# Substitutions in a minibinder against adenosylcobinamide kinase

The target is adenosylcobinamide kinase from Eubacteriales.

Target sequence: MILVIGARASGKLDYVKSLGYSDTDIANGVLDGRKVVYNLQNVVFRDPENAPNLLDELLQKEVVVCDEVGSGVIPLERGERLAREAAGRLCIQLAKRASRVVRLVCGLATIIKE

Starting binder sequence: GKLTRKDIGDAIEGLGFFIDLVANDGRSKKPIDRIIKFEAELYDKVIEDMEDFSEEEVEYVRSILQDALDEMEDIKNQ

Modelled complex:
């Protein structure tokens, strides 16, 4: 499994497509039978307490893509902060088991694990 | 290429997430020294691409990016 992280609009989708995946391979904000999970943070945000339970299914995917969701400048409500923390903790566990971790910054890719 | 203020803001917003991943062994096969070097090179390139920004804006972003590099150095030395 390849984990792809970066800020919103950092070039993550282009990177995934450069690996040879088409739009039909990509599940956007949902977890189903498709090979690629895109916008994983949106799956987590719907039920943050369930995020740890997604790990085994996510590890079976070919590519998992998640936004680097931080606190930002604007104060967050407690529920929103807890949801963002759940996405971060899940991505830490994914990164430990991933065969490759890629980070996108402003359209530039860095391989941080392989 | 020319970076927008939104591009820079999004990148800065995500730094905490990335630093937490680095701190928690999200990159078990690559030395933290090499990650710091790659990030520093990327940050230099980001600054170079801020052609339309004021000197004050560039220095503000540079300070934030340098703080991120310093934090990764602290993690390395723990």
């Amino acid at each position: 499994m390849i984990l792809v992280i970066g800020a919103r609009a950092s070039g993550k989708l282009d990177y995934v497509k450069s690996l040879g995946y088409s739009d039909t391979d990509i599940a956007n904000g949902v977890l189903d039978g498709r090979k690629v999970v895109y916008n994983l943070q949106n799956v987590v945000f719907r039920d943050p307490e369930n995020a740890p339970n997604l790990l085994d299914e996510l590890l079976q995917k070919e590519v998992v893509v998640c936004d680097e969701v931080g606190s930002g400048v604007i104060p967050l409500e407690r529920g929103e902060r807890l949801a963002r923390e759940a996405a971060g903790r899940l991505c830490i566990q994914l990164a430990k088991r991933a065969s490759r971790v890629v980070r996108l910054v402003c359209g530039l890719a860095t391989i941080i694990k392989e | 290429g020319k970076l927008t203020r939104k591009d820079i803001g999004d990148a800065i917003e995500g730094l905490g997430f990335f630093i937490d991943l680095v701190a928690n062994d999200g990159r078990s096969k690559k030395p933290i020294d090499r990650i710091i070097k790659f990030e520093a090179e990327l940050y230099d390139k980001v600054i170079e691409d801020m052609e339309d920004f004021s000197e004050e804006e560039v220095e503000y972003v540079r300070s934030i990016l340098q703080d991120a590099l310093d934090e990764m150095e602290d993690i390395k030395n723990q």

All structures and binding outcomes described here are computed, and none has been checked by experiment.

## Phe18→Lys, Asn24→Ser and Phe38→Asn

The starting binder is the first reference, the design against which mutants are judged. In its helix 1, Phe18 lies against target Arg103 and Ile112, and Asn24 against target Ile92. In helix 2, Phe38 meets target Thr110. Predicted binding by the triple mutant trails that of the reference, which is kept. No reliable pose emerges. A lysine beside target Arg103 may be repelled, but the three effects cannot be separated.

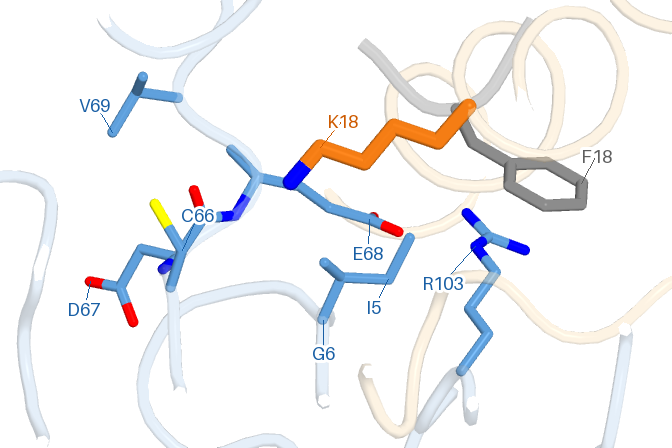
Phe18→Lys, overlaid on the reference pose, with the old side chain gray, the new one orange and target residues, including Ile5, Glu68 and Arg103, blue. In every panel, a dashed line is a polar contact in that particular model; some don't hold up in repeat predictions, and the text doesn't count them.

## Leu15→Phe

Binder Leu15, in helix 1, only grazes target Arg103. Its replacement by phenylalanine is predicted to be unfavorable for binding and is dropped. The mutant cannot be placed with confidence, possibly because the position suits leucine better than a larger, rigid ring.

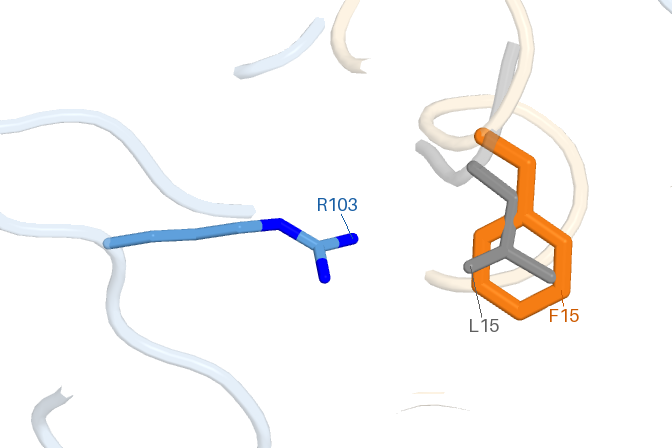
Leu15→Phe beside target Arg103.

## Phe18→Gln

This mutant changes only binder Phe18, the partner of target Arg103 and Ile112. Modeling suggests that the binder loses affinity, so phenylalanine stays. The bound arrangement is uncertain. As with the lysine-containing mutant, a polar side chain probably cannot replace a ring that covers isoleucine and the aliphatic part of arginine.

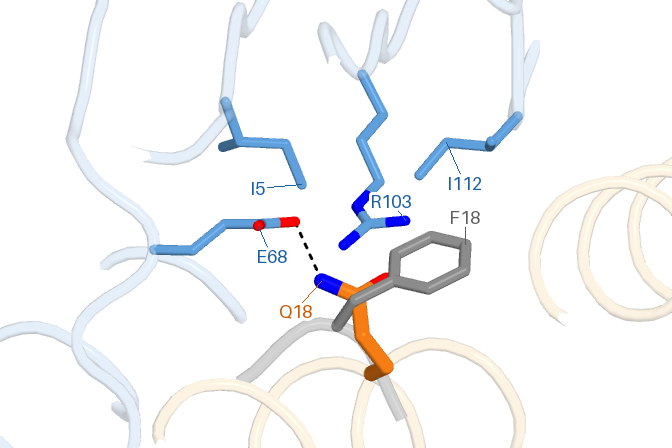
Phe18→Gln with target Ile5, Glu68, Arg103 and Ile112.

## Asn24→Gln, Gly26→Ile and Phe38→His

Binder Asn24 touches target Ile92 and binder Phe38 touches target Thr110, while Gly26, in the binder's loop, has no consistent partner. Predicted binding by this mutant resembles that of the reference, which is unchanged.

Gln24 still meets target Ile92, and His38 adds a hydrogen bond to its contact with target Thr110. Ile26 reaches target Ala95, Lys96, Val101 and Ile112. Binder Leu21 shifts from target Ala95 to Ile5 and Ile92, and binder Ser28 meets target Lys113. Additional contacts thus need not raise predicted affinity.

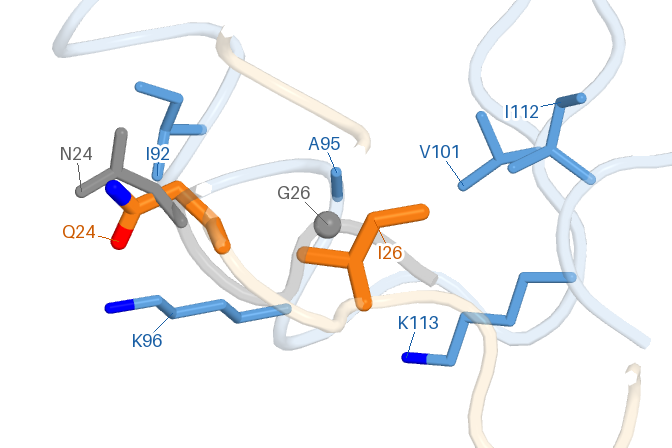
Gly26→Ile and Asn24→Gln with target Ile92, Ala95, Lys96, Val101, Ile112 and Lys113.

## Asn24→Gln

Here only Asn24, the binder's helix 1 contact with target Ile92, is lengthened. The substitution is unfavorable for predicted binding and is set aside. No dependable pose is obtained. The shorter amide may fit better, in which case Ile26, His38 or both presumably offset the cost in the preceding mutant.

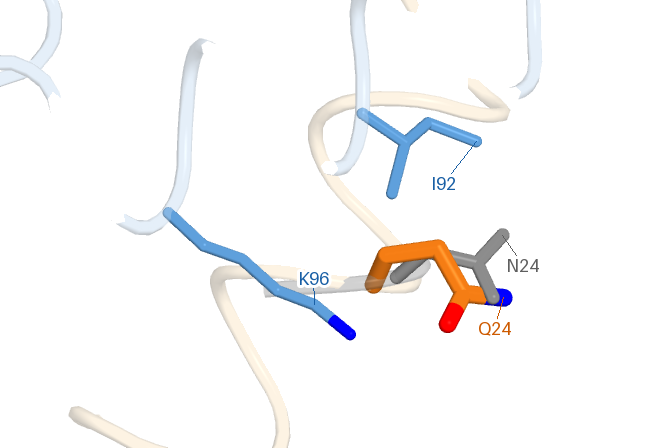
Asn24→Gln near target Ile92 and Lys96.

## Leu42→Thr

Binder Leu42, in helix 2, rests on target Leu108. Modeling suggests that with threonine the binder gains substantially in affinity, and this mutant becomes the reference. Thr42 keeps target Leu108, adds target Val105 and hydrogen bonds to target Thr110, while binder Val46 now meets target Cys106. The smaller side chain may let the helix settle closer to the target's strands, offering a methyl group to nonpolar neighbors and a hydroxyl to a polar one.

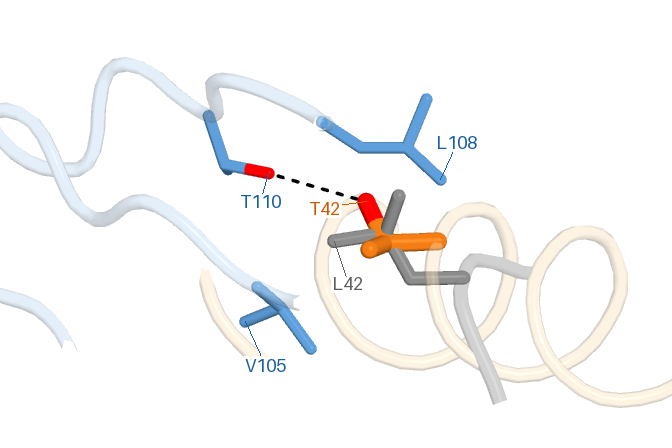
Leu42→Thr with target Val105, Leu108 and Thr110.

## Phe17→Val

The ring of binder Phe17, in helix 1, sits between target loop residues Glu68 and Val69 and target helix residues Gly88 and Cys91. Predicted binding by the valine mutant falls far behind that of the reference, which stands. The complex is not confidently modeled. Valine is probably too short to fill this space.

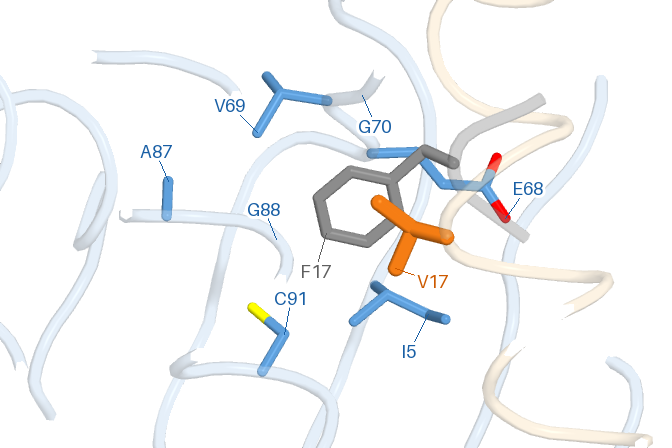
Phe17→Val among target residues including Glu68, Val69, Gly88 and Cys91.

## Phe17→His

Histidine replaces the same binder ring, which spans target Glu68, Val69, Gly88 and Cys91. The substitution is predicted to be strongly unfavorable for binding and is not retained. His17 touches target Glu68 and Gly70 and hydrogen bonds to the backbone of target Val69, but loses the target helix. The site appears to need both the bulk and the nonpolar character of phenylalanine.

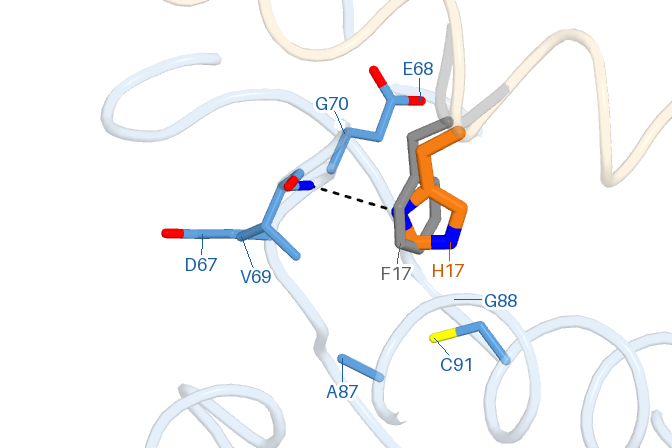
Phe17→His among target residues including Glu68, Val69, Gly70, Gly88 and Cys91.

## Val46→Ile

Binder Val46, in helix 2, contacts target Cys106. Modeling suggests that with isoleucine the binder retains about the same affinity, and the reference keeps valine. Ile46 touches target Val105 as well as Cys106, so there seems to be room for the extra carbon but little benefit from it.

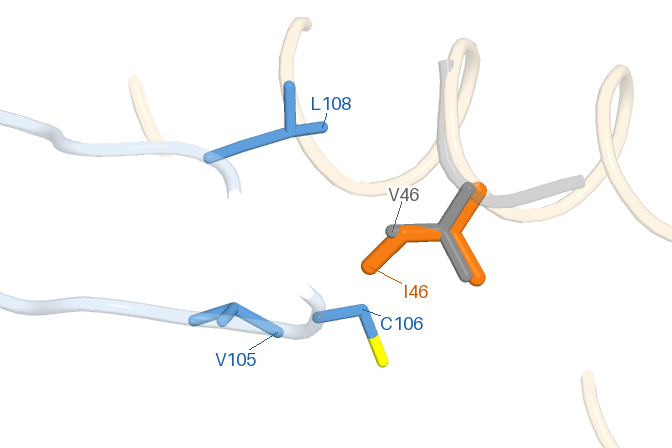
Val46→Ile with target Val105, Cys106 and Leu108.

## Arg34→Val

In helix 2 of the current reference, Arg34 hydrogen bonds to the backbone of target Ile111 and forms a salt bridge with target Glu114. Predicted binding by the valine mutant trails that of the reference by a wide margin, and arginine remains. No trustworthy pose results. A short, nonpolar side chain can make neither interaction, which probably removes an anchor on the target's C-terminal segment.

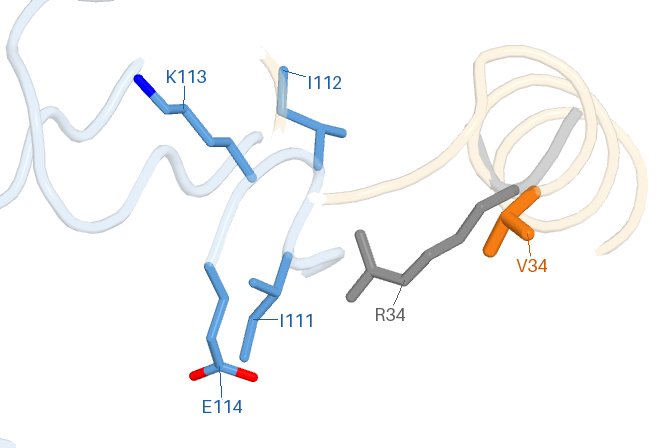
Arg34→Val alongside target Ile111, Ile112, Lys113 and Glu114.

## Arg27→Phe

Binder Arg27 lies in the loop between helices 1 and 2 and makes no lasting target contact. Phenylalanine here is predicted to favor binding and is carried forward. Phe27 lies against target Ala95, Val101, Ile112 and Lys113, and binder Leu21 moves from target Ala95 to Ile92. The ring likely covers a largely nonpolar patch that the charged, flexible arginine leaves unused.

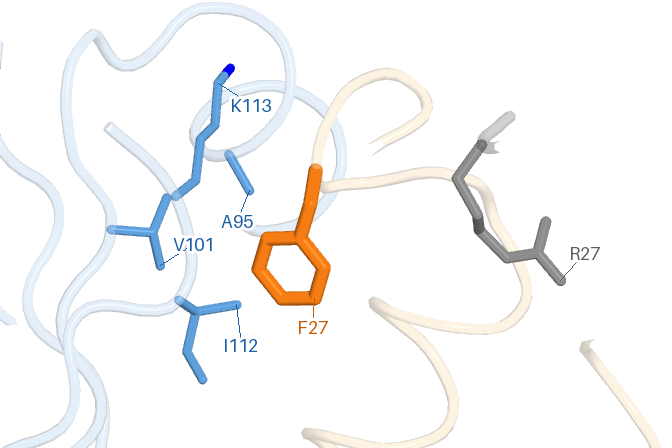
Arg27→Phe, with the earlier binder overlaid on the mutant pose, near target Ala95, Val101, Ile112 and Lys113.

## Gly14→Gln and Phe27→Ala

Binder Gly14, in helix 1, lightly touches target Glu68 and Arg103, while binder Phe27 covers the patch just described. Modeling suggests that the double mutant loses a great deal of affinity, and it is discarded. Its placement is unresolved. Glutamine may crowd a close approach to the target, and alanine cannot match the ring's reach, but neither effect is isolated.

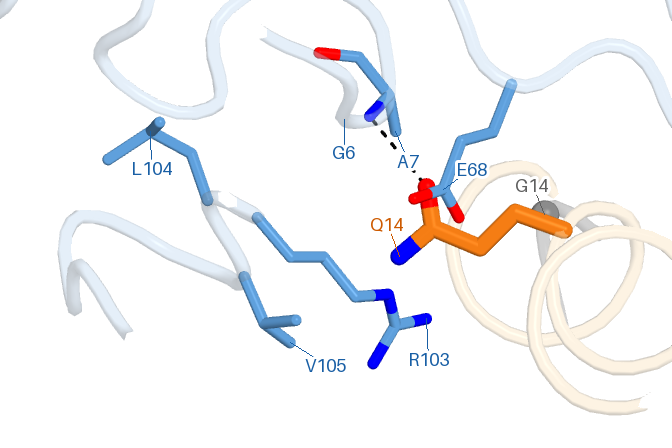
Gly14→Gln among target residues including Ala7, Glu68, Arg103 and Val105.

## Phe17→Leu, Gly26→Ser and Lys30→Asp

Binder Phe17 occupies its site between target Glu68, Val69, Gly88 and Cys91. Binder Gly26 now shares a backbone hydrogen bond with target Lys96, and binder Lys30, in helix 2, brushes target Ile112, Lys113 and Glu114. Predicted binding by the mutant is far weaker than that of the reference, so none of the substitutions is kept.

Leu17 holds only target Glu68 and Gly88, Ser26 trades the hydrogen bond for contact with target Ala95, and Asp30 remains peripheral. Binder Glu13, Phe18 and Tyr43 lose interactions with target Gly72, Ile5 and Arg103, respectively. Incomplete filling by leucine would agree with the other Phe17 mutants, although the accompanying substitutions may contribute.

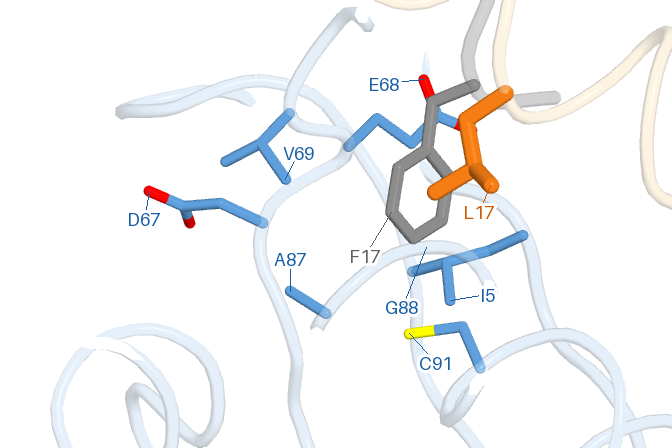
Phe17→Leu with target residues including Ile5, Glu68, Val69, Gly88 and Cys91.

## Pro31→Arg and Asp49→Met

Neither Pro31 nor Asp49, both in binder helix 2, regularly contacts the target. Together the substitutions are favorable for predicted binding, and the mutant becomes the reference. Arg31 skims target Ile112, Lys113 and Glu114, and Met49 rests on target Leu108. Binder Leu21 regains target Ala95, and binder Asp25 meets target Ile92. Either added nonpolar contact or a positive charge near target Glu114 could be responsible.

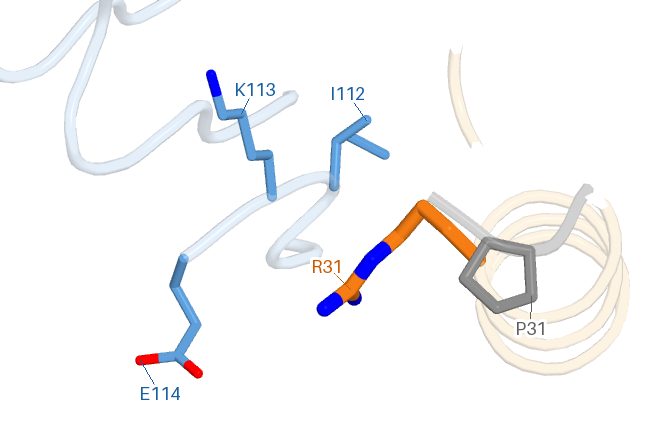
Pro31→Arg near target Ile112, Lys113 and Glu114.

## Leu15→Asp

Binder Leu15 still makes only marginal contact with target Arg103. Modeling suggests that with aspartate the binder suffers a large loss of affinity, and leucine is kept. No convincing pose appears, despite the possible charge pairing. Target contacts do not explain why both aspartate and phenylalanine fare poorly, and leucine may instead support the binder's own fold.

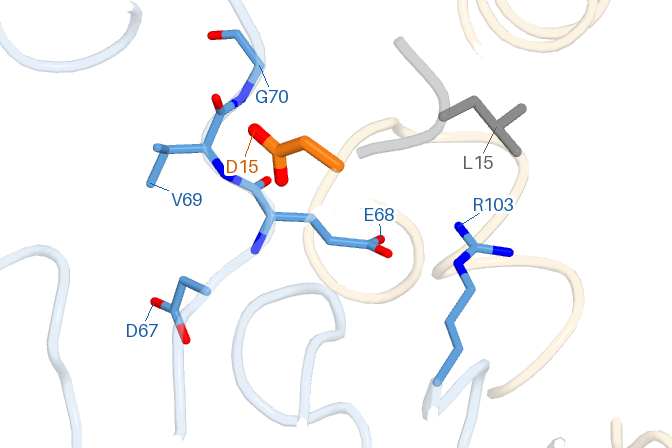
Leu15→Asp, overlaid on the reference pose, with target residues including Asp67, Glu68 and Arg103.

## Leu21→Tyr and Phe38→Tyr

Binder Leu21, in helix 1, lies against target Ile92 and Ala95, and binder Phe38 against target Thr110. Predicted binding by the double mutant lags far behind that of the reference, which is retained. Both tyrosines preserve those contacts, and Tyr21 adds target Val101. However, binder Phe17 exchanges target Val69 for Ile5, and binder Asp25 loses target Ile92 and Ala95. The bulkier Tyr21 may displace helix 1, though a cost from Tyr38 cannot be excluded.

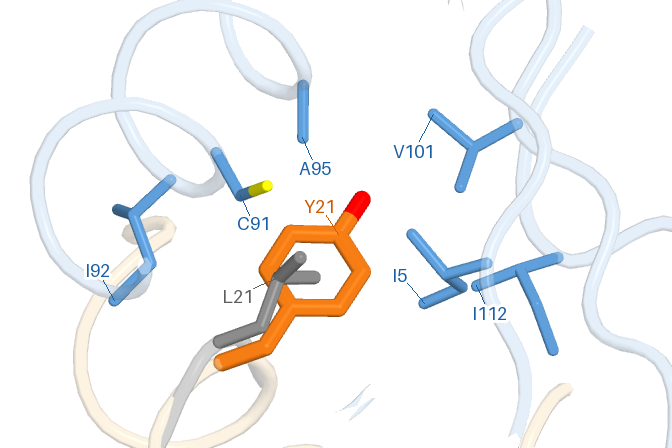
Leu21→Tyr among target residues including Cys91, Ile92, Ala95 and Val101.

## Asp25→Ala, Phe38→Asn and Glu39→Gln

Binder loop residue Asp25 touches target Ile92 and Ala95 and hydrogen bonds to the backbone of target Lys96. In binder helix 2, Phe38 meets target Thr110 and Glu39 forms a salt bridge with target Arg103. The combination is predicted to be favorable for binding and enters the reference.

Ala25 and Asn38 make only glancing contacts, Gln39 hydrogen bonds to target Arg103, and binder Leu21 gains target Cys91. Removing a charge beside nonpolar target residues may help helix 1 settle, but no single substitution can be credited. The presence of Asn38 here hints that it is not the main liability in the first mutant, although the backgrounds differ.

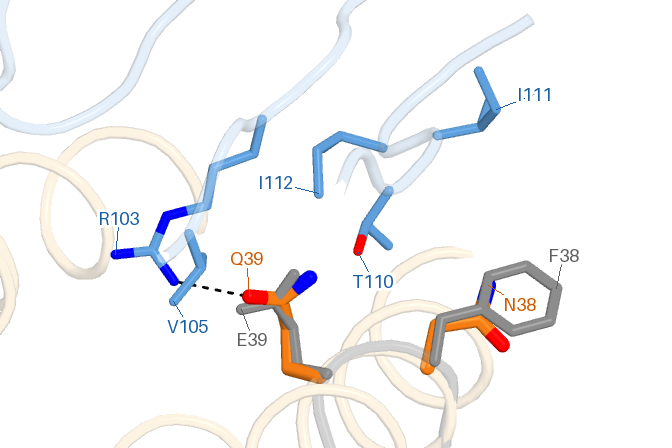
Glu39→Gln and Phe38→Asn with target Arg103, Val105, Thr110, Ile111 and Ile112.

## Met49→His

In this reference, binder Met49 only brushes target Cys106 and Leu108. Modeling suggests that with histidine the binder keeps roughly the same affinity, and methionine stays. His49 has no persistent target partner, implying that methionine's contacts contribute little in this background.

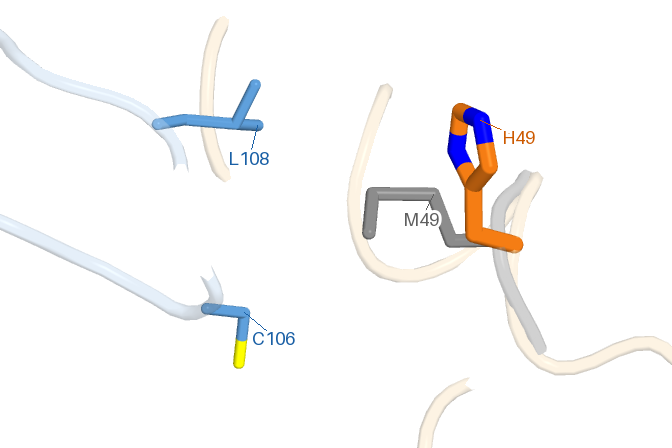
Met49→His near target Cys106 and Leu108.

## The highest-ranked design

The best design carries Asp25→Ala, Arg27→Phe, Pro31→Arg, Phe38→Asn, Glu39→Gln, Leu42→Thr and Asp49→Met. Its interface is confidently modeled, and its predicted binding far surpasses that of the starting binder.

Final binder sequence: GKLTRKDIGDAIEGLGFFIDLVANAGFSKKRIDRIIKNQAETYDKVIEMMEDFSEEEVEYVRSILQDALDEMEDIKNQ

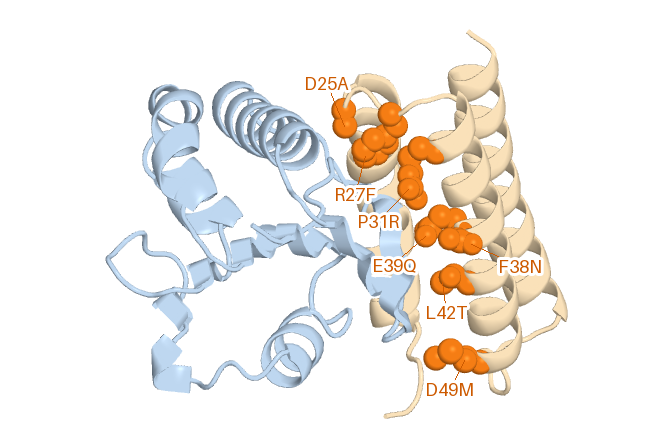
The final complex, with the target pale blue, the binder pale orange and side chains that differ from the start as orange spheres.

## What the predictions favor against this target

The predictions favor a nonpolar face on binder helix 1. Phe17 fills the space between target Glu68, Val69, Gly88 and Cys91, Phe18 covers target Ile5, Arg103 and Ile112, and Leu21 meets target Cys91, Ile92 and Ala95. Asparagine is preferred to glutamine at binder position 24, and phenylalanine at loop position 27 extends the interface to target Ile112 and Lys113.

On binder helix 2, they favor a small threonine at 42 against target Val105 and Leu108, arginine at 34, and valine or isoleucine at 46 beside target Cys106. Binder Gln39 and Tyr43 hydrogen bond to target Arg103, where a salt bridge appears dispensable.

The predictions argue against smaller or polar side chains at binder positions 17 and 18, a ring or an acid in place of Leu15, and a short nonpolar residue at 34. Added bulk at binder positions 14 and 21 also warrants caution, although that evidence comes only from combined substitutions.